# A ranked series of minibinder variants against a CinA domain protein

The starting design is an 89-residue helical minibinder set against a CinA domain protein from Desulfovibrionales. Its first helix faces two target glutamates, and its third helix lies on a partly nonpolar patch. The loop that follows meets a serine and an asparagine, and the fourth helix runs beside a charged target loop. All structures and changes in binding described here are computed, not measured.

Target sequence: MIKNIVPSIGNILVEKGWTMGTAESCTGGLVAATLTDFSGSSAWFSGAVIAYSNEIKMSLLQVPESVIIEHGAVSEPTVRAMAQGVCKTLNVNAGISISGIAGPSGGTRDKPVGTVWMGWHVNGKTSAEKYIFSGDRMNVKQQSLQTVLEKLLEILKRS

Starting binder sequence: QNMQDRRVGRMLERHPNGPAEVRALLEQGDYKAAAKKAVGLLRLADSERAEQFATRAKDAKTRAEISAVAREMLRELLGHVEAYRRRNR

In silico complex, binder last:
């Protein structure tokens, strides 16, 4: 669970001499807050960008305008760009990104409430995945937190 | 000025003729292109309704339906622009 996942992430990052950061939209900084709940996290966690608007995704995370125009904020190209962008902006080796629709409003037929795209940029390699979570706004945010960190740990173990 | 004004202002800075281009496409009968352009501009302005409009445009099956969605989006865009200009005159 989170209490085991976060220390494991931190240990791998310290062992590799790496730091990380987060690019968060719908989670609003929940991932960063969770990471910093662990003492010693300053050794491997550098910071976060809360990109709660498309303007911030473009200006601080260098998400291309064309990606926003063509695909919108909740999309594979957007979270790939956000993860890459946070690594560049924060000068970190590992970055995660989250963009989704926590609800209760904002869903569409193709992107229902609960749709969350996630991205990981680790040691120059980018991956992304879509999830559709159930529950209310809090449940979607909490599942996003758990999932993005579980996947980050898996990626770090293979790096 | 509020956050919506900044977002509309930056959209206009990057695409000063954007709303007029949507109108021209509608006048030409190119309703799919008009809708696509309007969706992009609404996304750049962080309009709350941008993604609902995008889905409605995708789901529209007839030229009349596509035209109606595109015209509604243009009205939304022009409303944002008018409000922005009134407050920033």
């Amino acid at each position: 669970m989170i209490k085991n996942i976060v220390p494991s992430i931190g240990n791998i990052l310290v062992e590799k001499g790496w730091t990380m950061g987060t690019a968060e939209s719908c989670t609003g900084g929940l991932v960063a807050a969770t990471l910093t709940d662990f003492s010693g996290s300053s050794a491997w966690f550098s910071g976060a960008v809360i990109a709660y608007s498309n303007e911030i995704k473009m200006s601080l995370l260098q998400v291309p305008e064309s990606v926003i125009i063509e695909h919108g904020a909740v999309s594979e190209p957007t979270v790939r760009a956000m993860a890459q962008g946070v690594c560049k902006t924060l000068n970190v080796n590992a970055g995660i990104s989250i963009s989704g629709i926590a609800g209760p409003s904002g869903g569409t037929r193709d992107k229902p409430v609960g749709t969350v795209w996630m991205g990981w940029h680790v040691n120059g390699k980018t991956s992304a995945e879509k999830y559709i979570f159930s529950g209310d706004r809090m449940n979607v945010k909490q599942q996003s937190l758990q999932t993005v960190l579980e996947k980050l740990l898996e990626i770090l173990k293979r790096s | 000025q509020n956050m919506q004004d900044r977002r509309v202002g930056r959209m206009l800075e990057r695409h000063p003729n954007g709303p007029a281009e949507v109108r021209a496409l509608l006048e030409q009968g190119d309703y799919k292109a008009a809708a696509k352009k309007a969706v992009g501009l609404l996304r750049l302005a962080d309009s709350e309704r941008a993604e609902q409009f995008a889905t409605r445009a995708k789901d529209a099956k007839t030229r009349a339906e596509i035209s109606a969605v595109a015209r509604e989006m243009l009205r939304e865009l022009l409303g944002h622009v008018e409000a922005y200009r009134r407050r920033n005159r």

## Step 1: D46Q

Predicted affinity after D46Q stands above that of the starting design. In the loop after helix 3, binder D46 rests against target S53 and N54 and hydrogen bonds to both the backbone and side chain of N54. Glutamine keeps the packing and the backbone bond but gives up the other. The contacts do not explain the gain, though shedding a negative charge near target E55 may help. D46Q is carried forward.

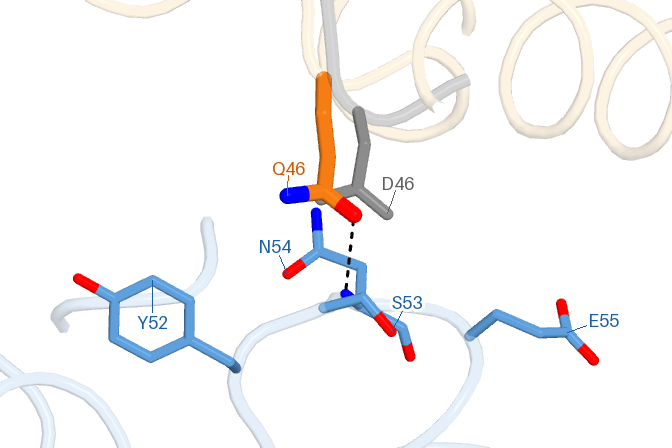
D46Q beside target Y52, S53, N54 and E55, with the old side chain gray, the new one orange and target residues blue. Only one of the repeated predictions is pictured each time, with dashes for its possible hydrogen bonds; the text goes by what most predictions agree on, which may be fewer bonds.

## Step 2: R7P and R43E

The model suggests that R7P with R43E leaves affinity far lower than before. Binder R7, in helix 1, only grazes target S53. Binder R43, in helix 3, lies against target I68, I69, H71 and G72 and hydrogen bonds to the backbone of I69 and E70. The double mutant cannot be placed reliably on the target. Glutamate cannot donate those bonds, which makes R43E the likelier cause, but this step does not separate the mutations. Neither is kept.

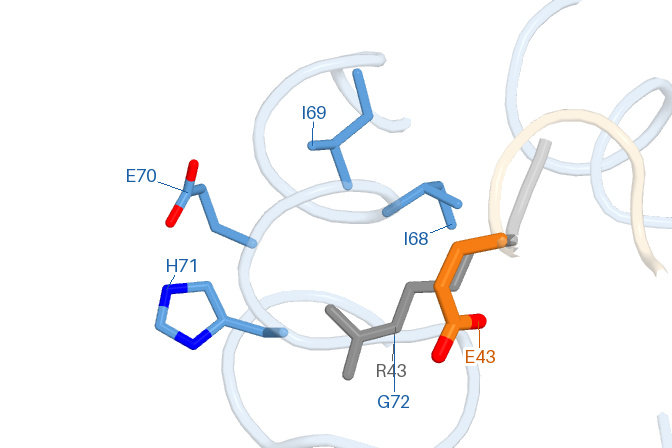
R43E beside target I68, I69, E70, H71 and G72.

## Step 3: E51D and N88H

With E51D and N88H, the binder is predicted to bind more weakly than the best design so far. Binder E51, in helix 4, forms a salt bridge with target K111, whereas D51 merely brushes target T108. Binder loop position 88 makes no lasting contact in either form. Aspartate may be too short to reach the lysine, although neither mutation is tested alone. Both are dropped.

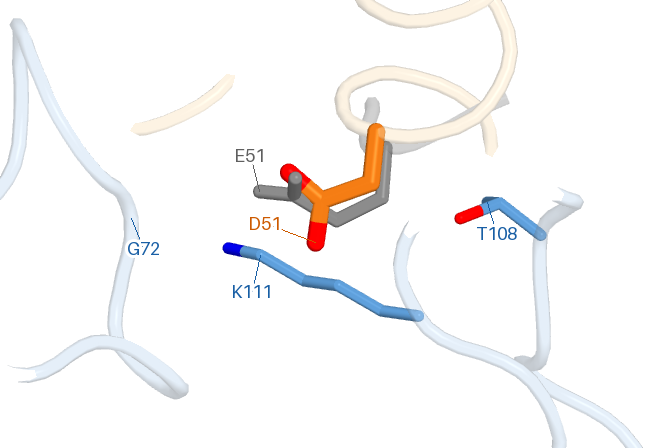
E51D with target G72, T108 and K111.

## Step 4: R7P

Following R7P alone, the modelled complex is about as stable as before. The binder loses its faint contact with target S53, and its R14 no longer rests on target M58, at no evident cost. This points to R43E as the main source of the loss in step 2. R7P is not retained.

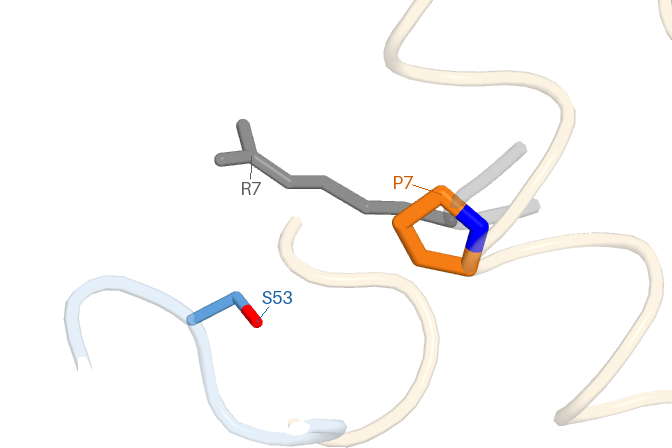
R7P near target S53.

## Step 5: R43K

Computed affinity after R43K falls far below that of the best design so far. No dependable bound arrangement emerges, so the lysine's contacts cannot be read. Since lysine preserves the positive charge, the site probably depends on arginine's flat guanidinium group, which can donate hydrogen bonds to neighbouring backbone carbonyls at once. R43 stays.

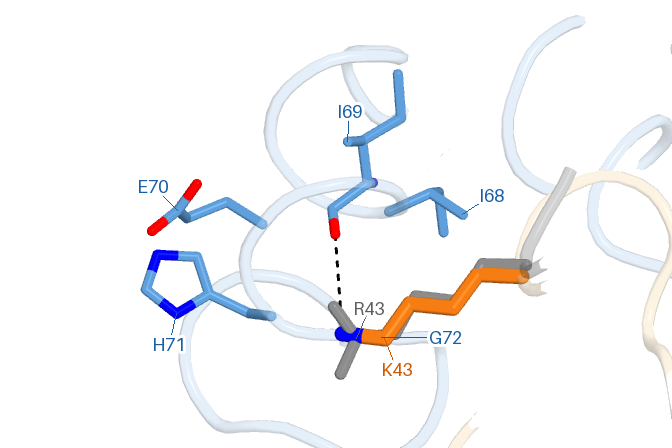
R43K beside target residues I68 through G72.

## Step 6: R10F

The model suggests that R10F leaves affinity much higher than before. In the best design so far, R10 of binder helix 1 hardly reaches target E55. Phenylalanine packs against both E55 and M58 of the target, while binder R6 gains a salt bridge to E55. Covering the methionine with an aromatic ring plausibly outweighs the accompanying losses: binder L44 leaves M58, and binder T55 loses its hydrogen bond to target T108. R10F is carried forward.

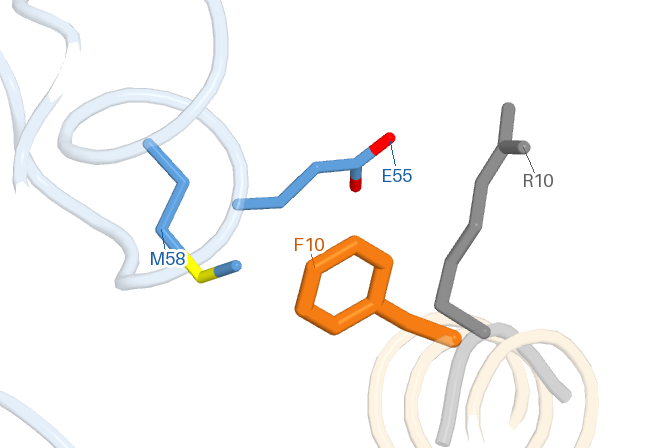
R10F with target E55 and M58.

## Step 7: R63P

With R63P, the binder is expected to bind about as strongly as the best design so far. Position 63 lies in binder helix 5, where neither residue holds a contact with the target. Proline can disrupt a helix, so this neutral result need not extend to folding stability. The mutation is not kept.

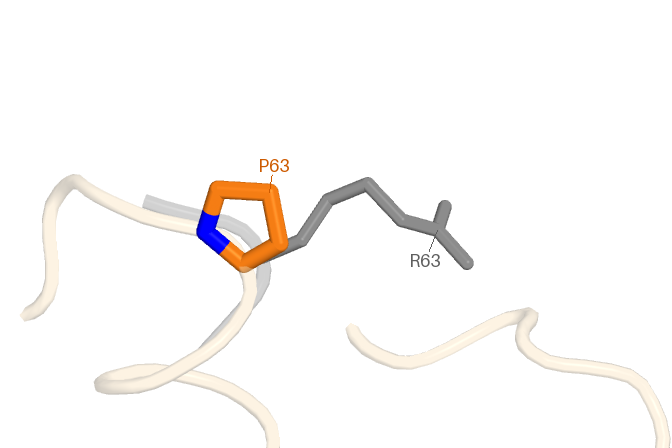
R63P, with no target residue near enough to be drawn.

## Step 8: H15R

Following H15R, the predicted complex is much less stable. Binder H15, in the loop after helix 1, lies against target E65 and hydrogen bonds to it. Arginine makes a salt bridge there instead, but its neighbours rearrange. Binder F10 loses its packing on target E55 and M58, binder R14 replaces R6 as the partner of E55, and binder L44 returns to M58. The new charge pair seems a poor trade for the aromatic packing. H15 stays.

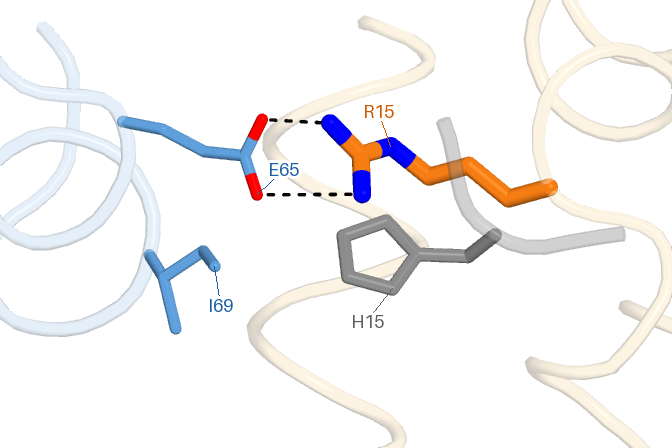
H15R with target E65 and I69.

## Step 9: Q46M

Predicted affinity after Q46M stands below that of the best design so far. Binder Q46 packs against target S53 and N54 and bonds to the N54 backbone, whereas methionine only skims N54. Binder R14 also loses contact with target M58. Methionine is similar in length but lacks the amide, suggesting that this position needs a polar group. Q46 stays.

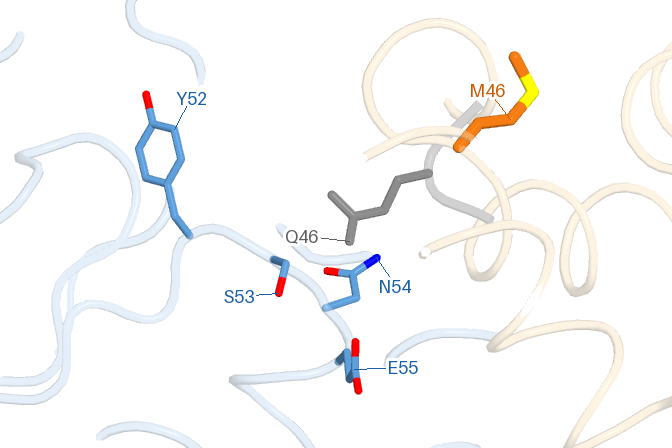
Q46M beside target Y52, S53, N54 and E55.

## Step 10: Q1M and R7H

The model suggests that Q1M with R7H raises affinity for the target. The binder's first residue has no persistent contact before or after. H7 lightly touches target S53, which R7 no longer does in this background, and binder Q52 stops packing against target T108. These small shifts do not explain the gain, and neither mutation can be credited alone. Both are carried forward.

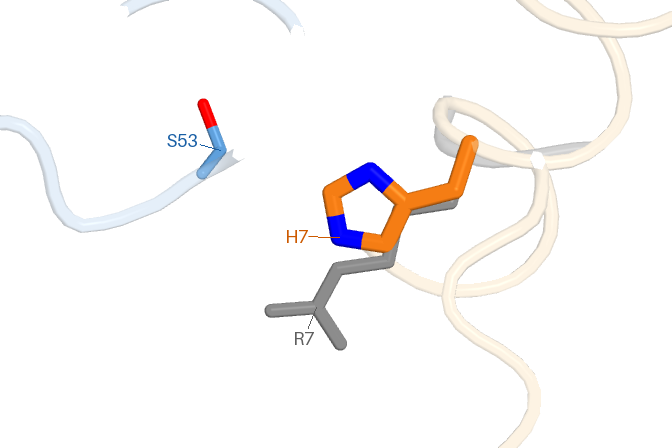
R7H near target S53.

## Step 11: R43K in the updated background

With R43K, the updated binder is predicted to bind far more weakly than the best design so far. This time the contacts can be read. Lysine keeps the hydrogen bonds to target N54, I69 and E70, but packs only against I69, losing I68, H71 and G72. Elsewhere, binder T55 slips off target R109, and binder K58 comes near that like charge. Arginine's broad packing therefore appears to matter beyond its charge and hydrogen bonds. R43 stays.

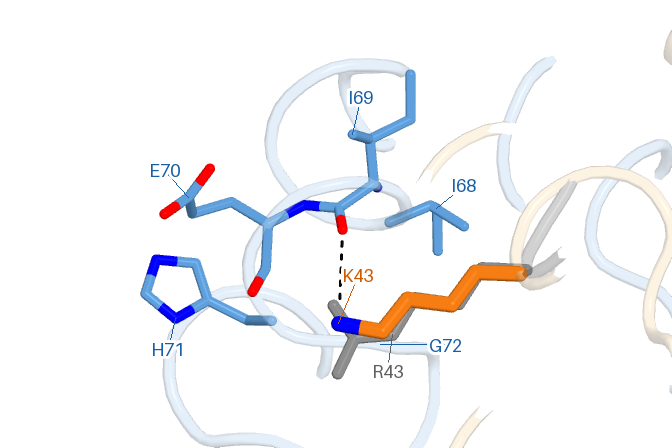
R43K with target I68, I69, E70, H71 and G72.

## Step 12: F10R

Following the reversion F10R, the modelled complex is less stable. Arginine packs against target E55 and forms a salt bridge with it, but does not reach target M58, and binder R6 loses its own bridge to E55. One salt bridge thus replaces another while nonpolar contact is lost, consistent with step 6. F10 stays.

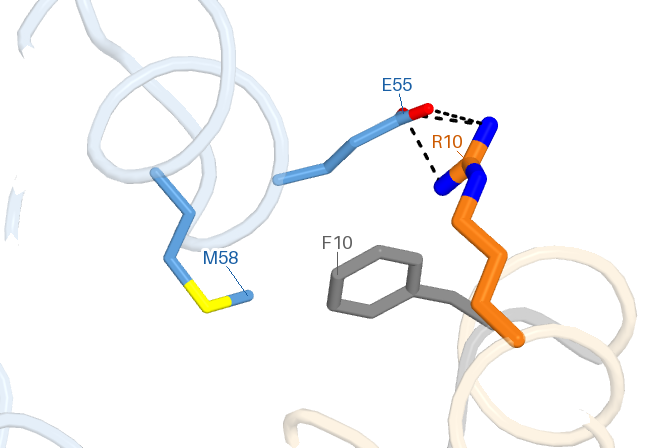
F10R with target E55 and M58.

## Step 13: L44G

Computed affinity after L44G is below that of the best design so far. Binder L44, in helix 3, nestles against target E65, I68 and I69. Glycine retains only a marginal contact with target N54, and the adjacent binder R43 loses I68. The missing nonpolar surface is the likely cause, perhaps compounded by a more flexible helix. L44G is discarded.

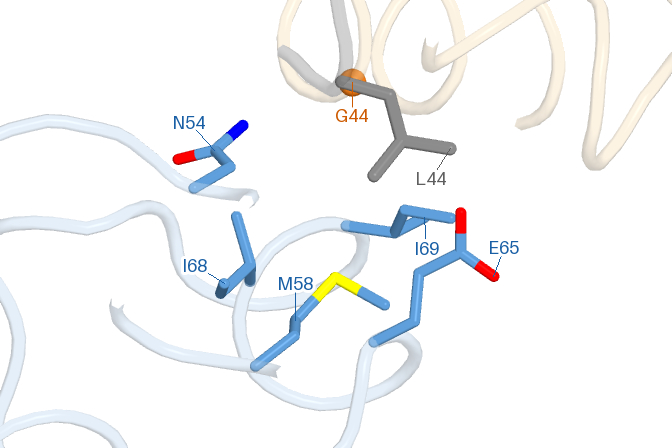
L44G among target N54, M58, E65, I68 and I69.

## Step 14: L44Y

The model suggests that L44Y leaves affinity far lower than before. Tyrosine contacts target M58, E65 and I69 and adds a hydrogen bond to E65. However, neither it nor binder R43 packs against target I68, and binder R14 and H15 lose their packing on M58 and E65, respectively. The larger ring probably crowds residues that fit well around leucine. L44 stays.

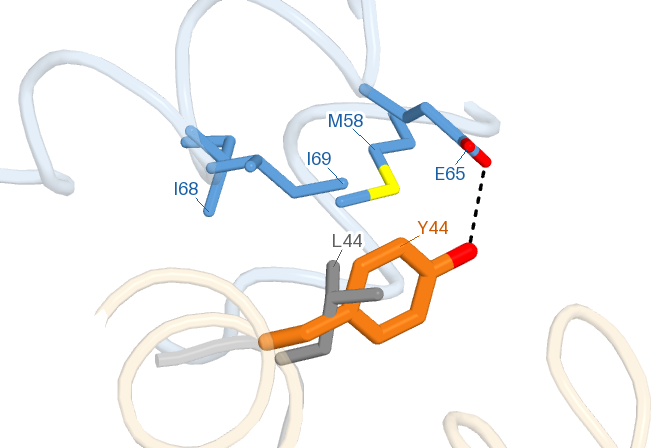
L44Y among target M58, E65, I68 and I69.

## Step 15: L44Y and Q46F

With L44Y and Q46F, the binder is expected to bind much more weakly than the best design so far. Tyrosine makes the same contacts as in step 14, while F46 loses glutamine's hold on target S53 and N54. New contacts, from binder K36 to target E70 and binder E48 to target G106, do not compensate. Because L44Y alone is already very costly, the share due to Q46F is unclear. Neither is kept.

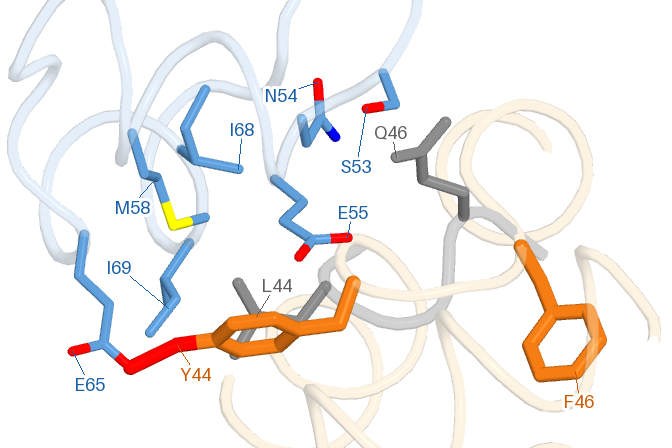
L44Y and Q46F with target S53, N54, E55, M58, E65, I68 and I69.

## The final design and the target's preferences

The best design overall comes from step 10 and carries Q1M, R7H, R10F and D46Q. Its predicted binding ranks far above that of the start, and its interface is modelled with confidence.

Final binder sequence: MNMQDRHVGFMLERHPNGPAEVRALLEQGDYKAAAKKAVGLLRLAQSERAEQFATRAKDAKTRAEISAVAREMLRELLGHVEAYRRRNR

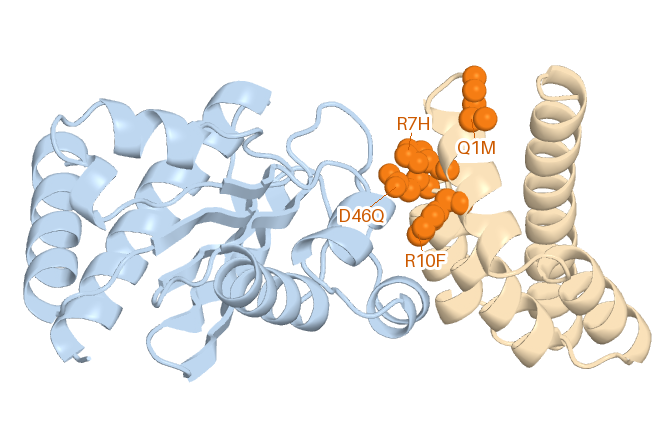
The final complex, with the target pale blue, the binder pale orange and side chains that differ from the start as orange spheres.

The predictions favor arginine at binder position 43, spread along the target's I68 to G72 stretch, and a medium-sized nonpolar residue, leucine, at 44. They favor phenylalanine at 10 against target E55 and M58, histidine at 15 against target E65, and a neutral amide, glutamine, at 46 against target S53 and N54. Methionine at 1 and histidine at 7 are supported only as a pair.

Salt bridges surround these positions: binder R6, R14, E51, K58 and D59 pair with target E55, E65, K111, D110 and R109, respectively, though none is tested in isolation. The changes to avoid, by these predictions, are lysine or glutamate at 43, glycine or tyrosine at 44, arginine at 10 or 15, nonpolar residues at 46, and possibly a shorter acid at 51. On this surface, an added salt bridge or hydrogen bond does not appear to repay the loss of close packing.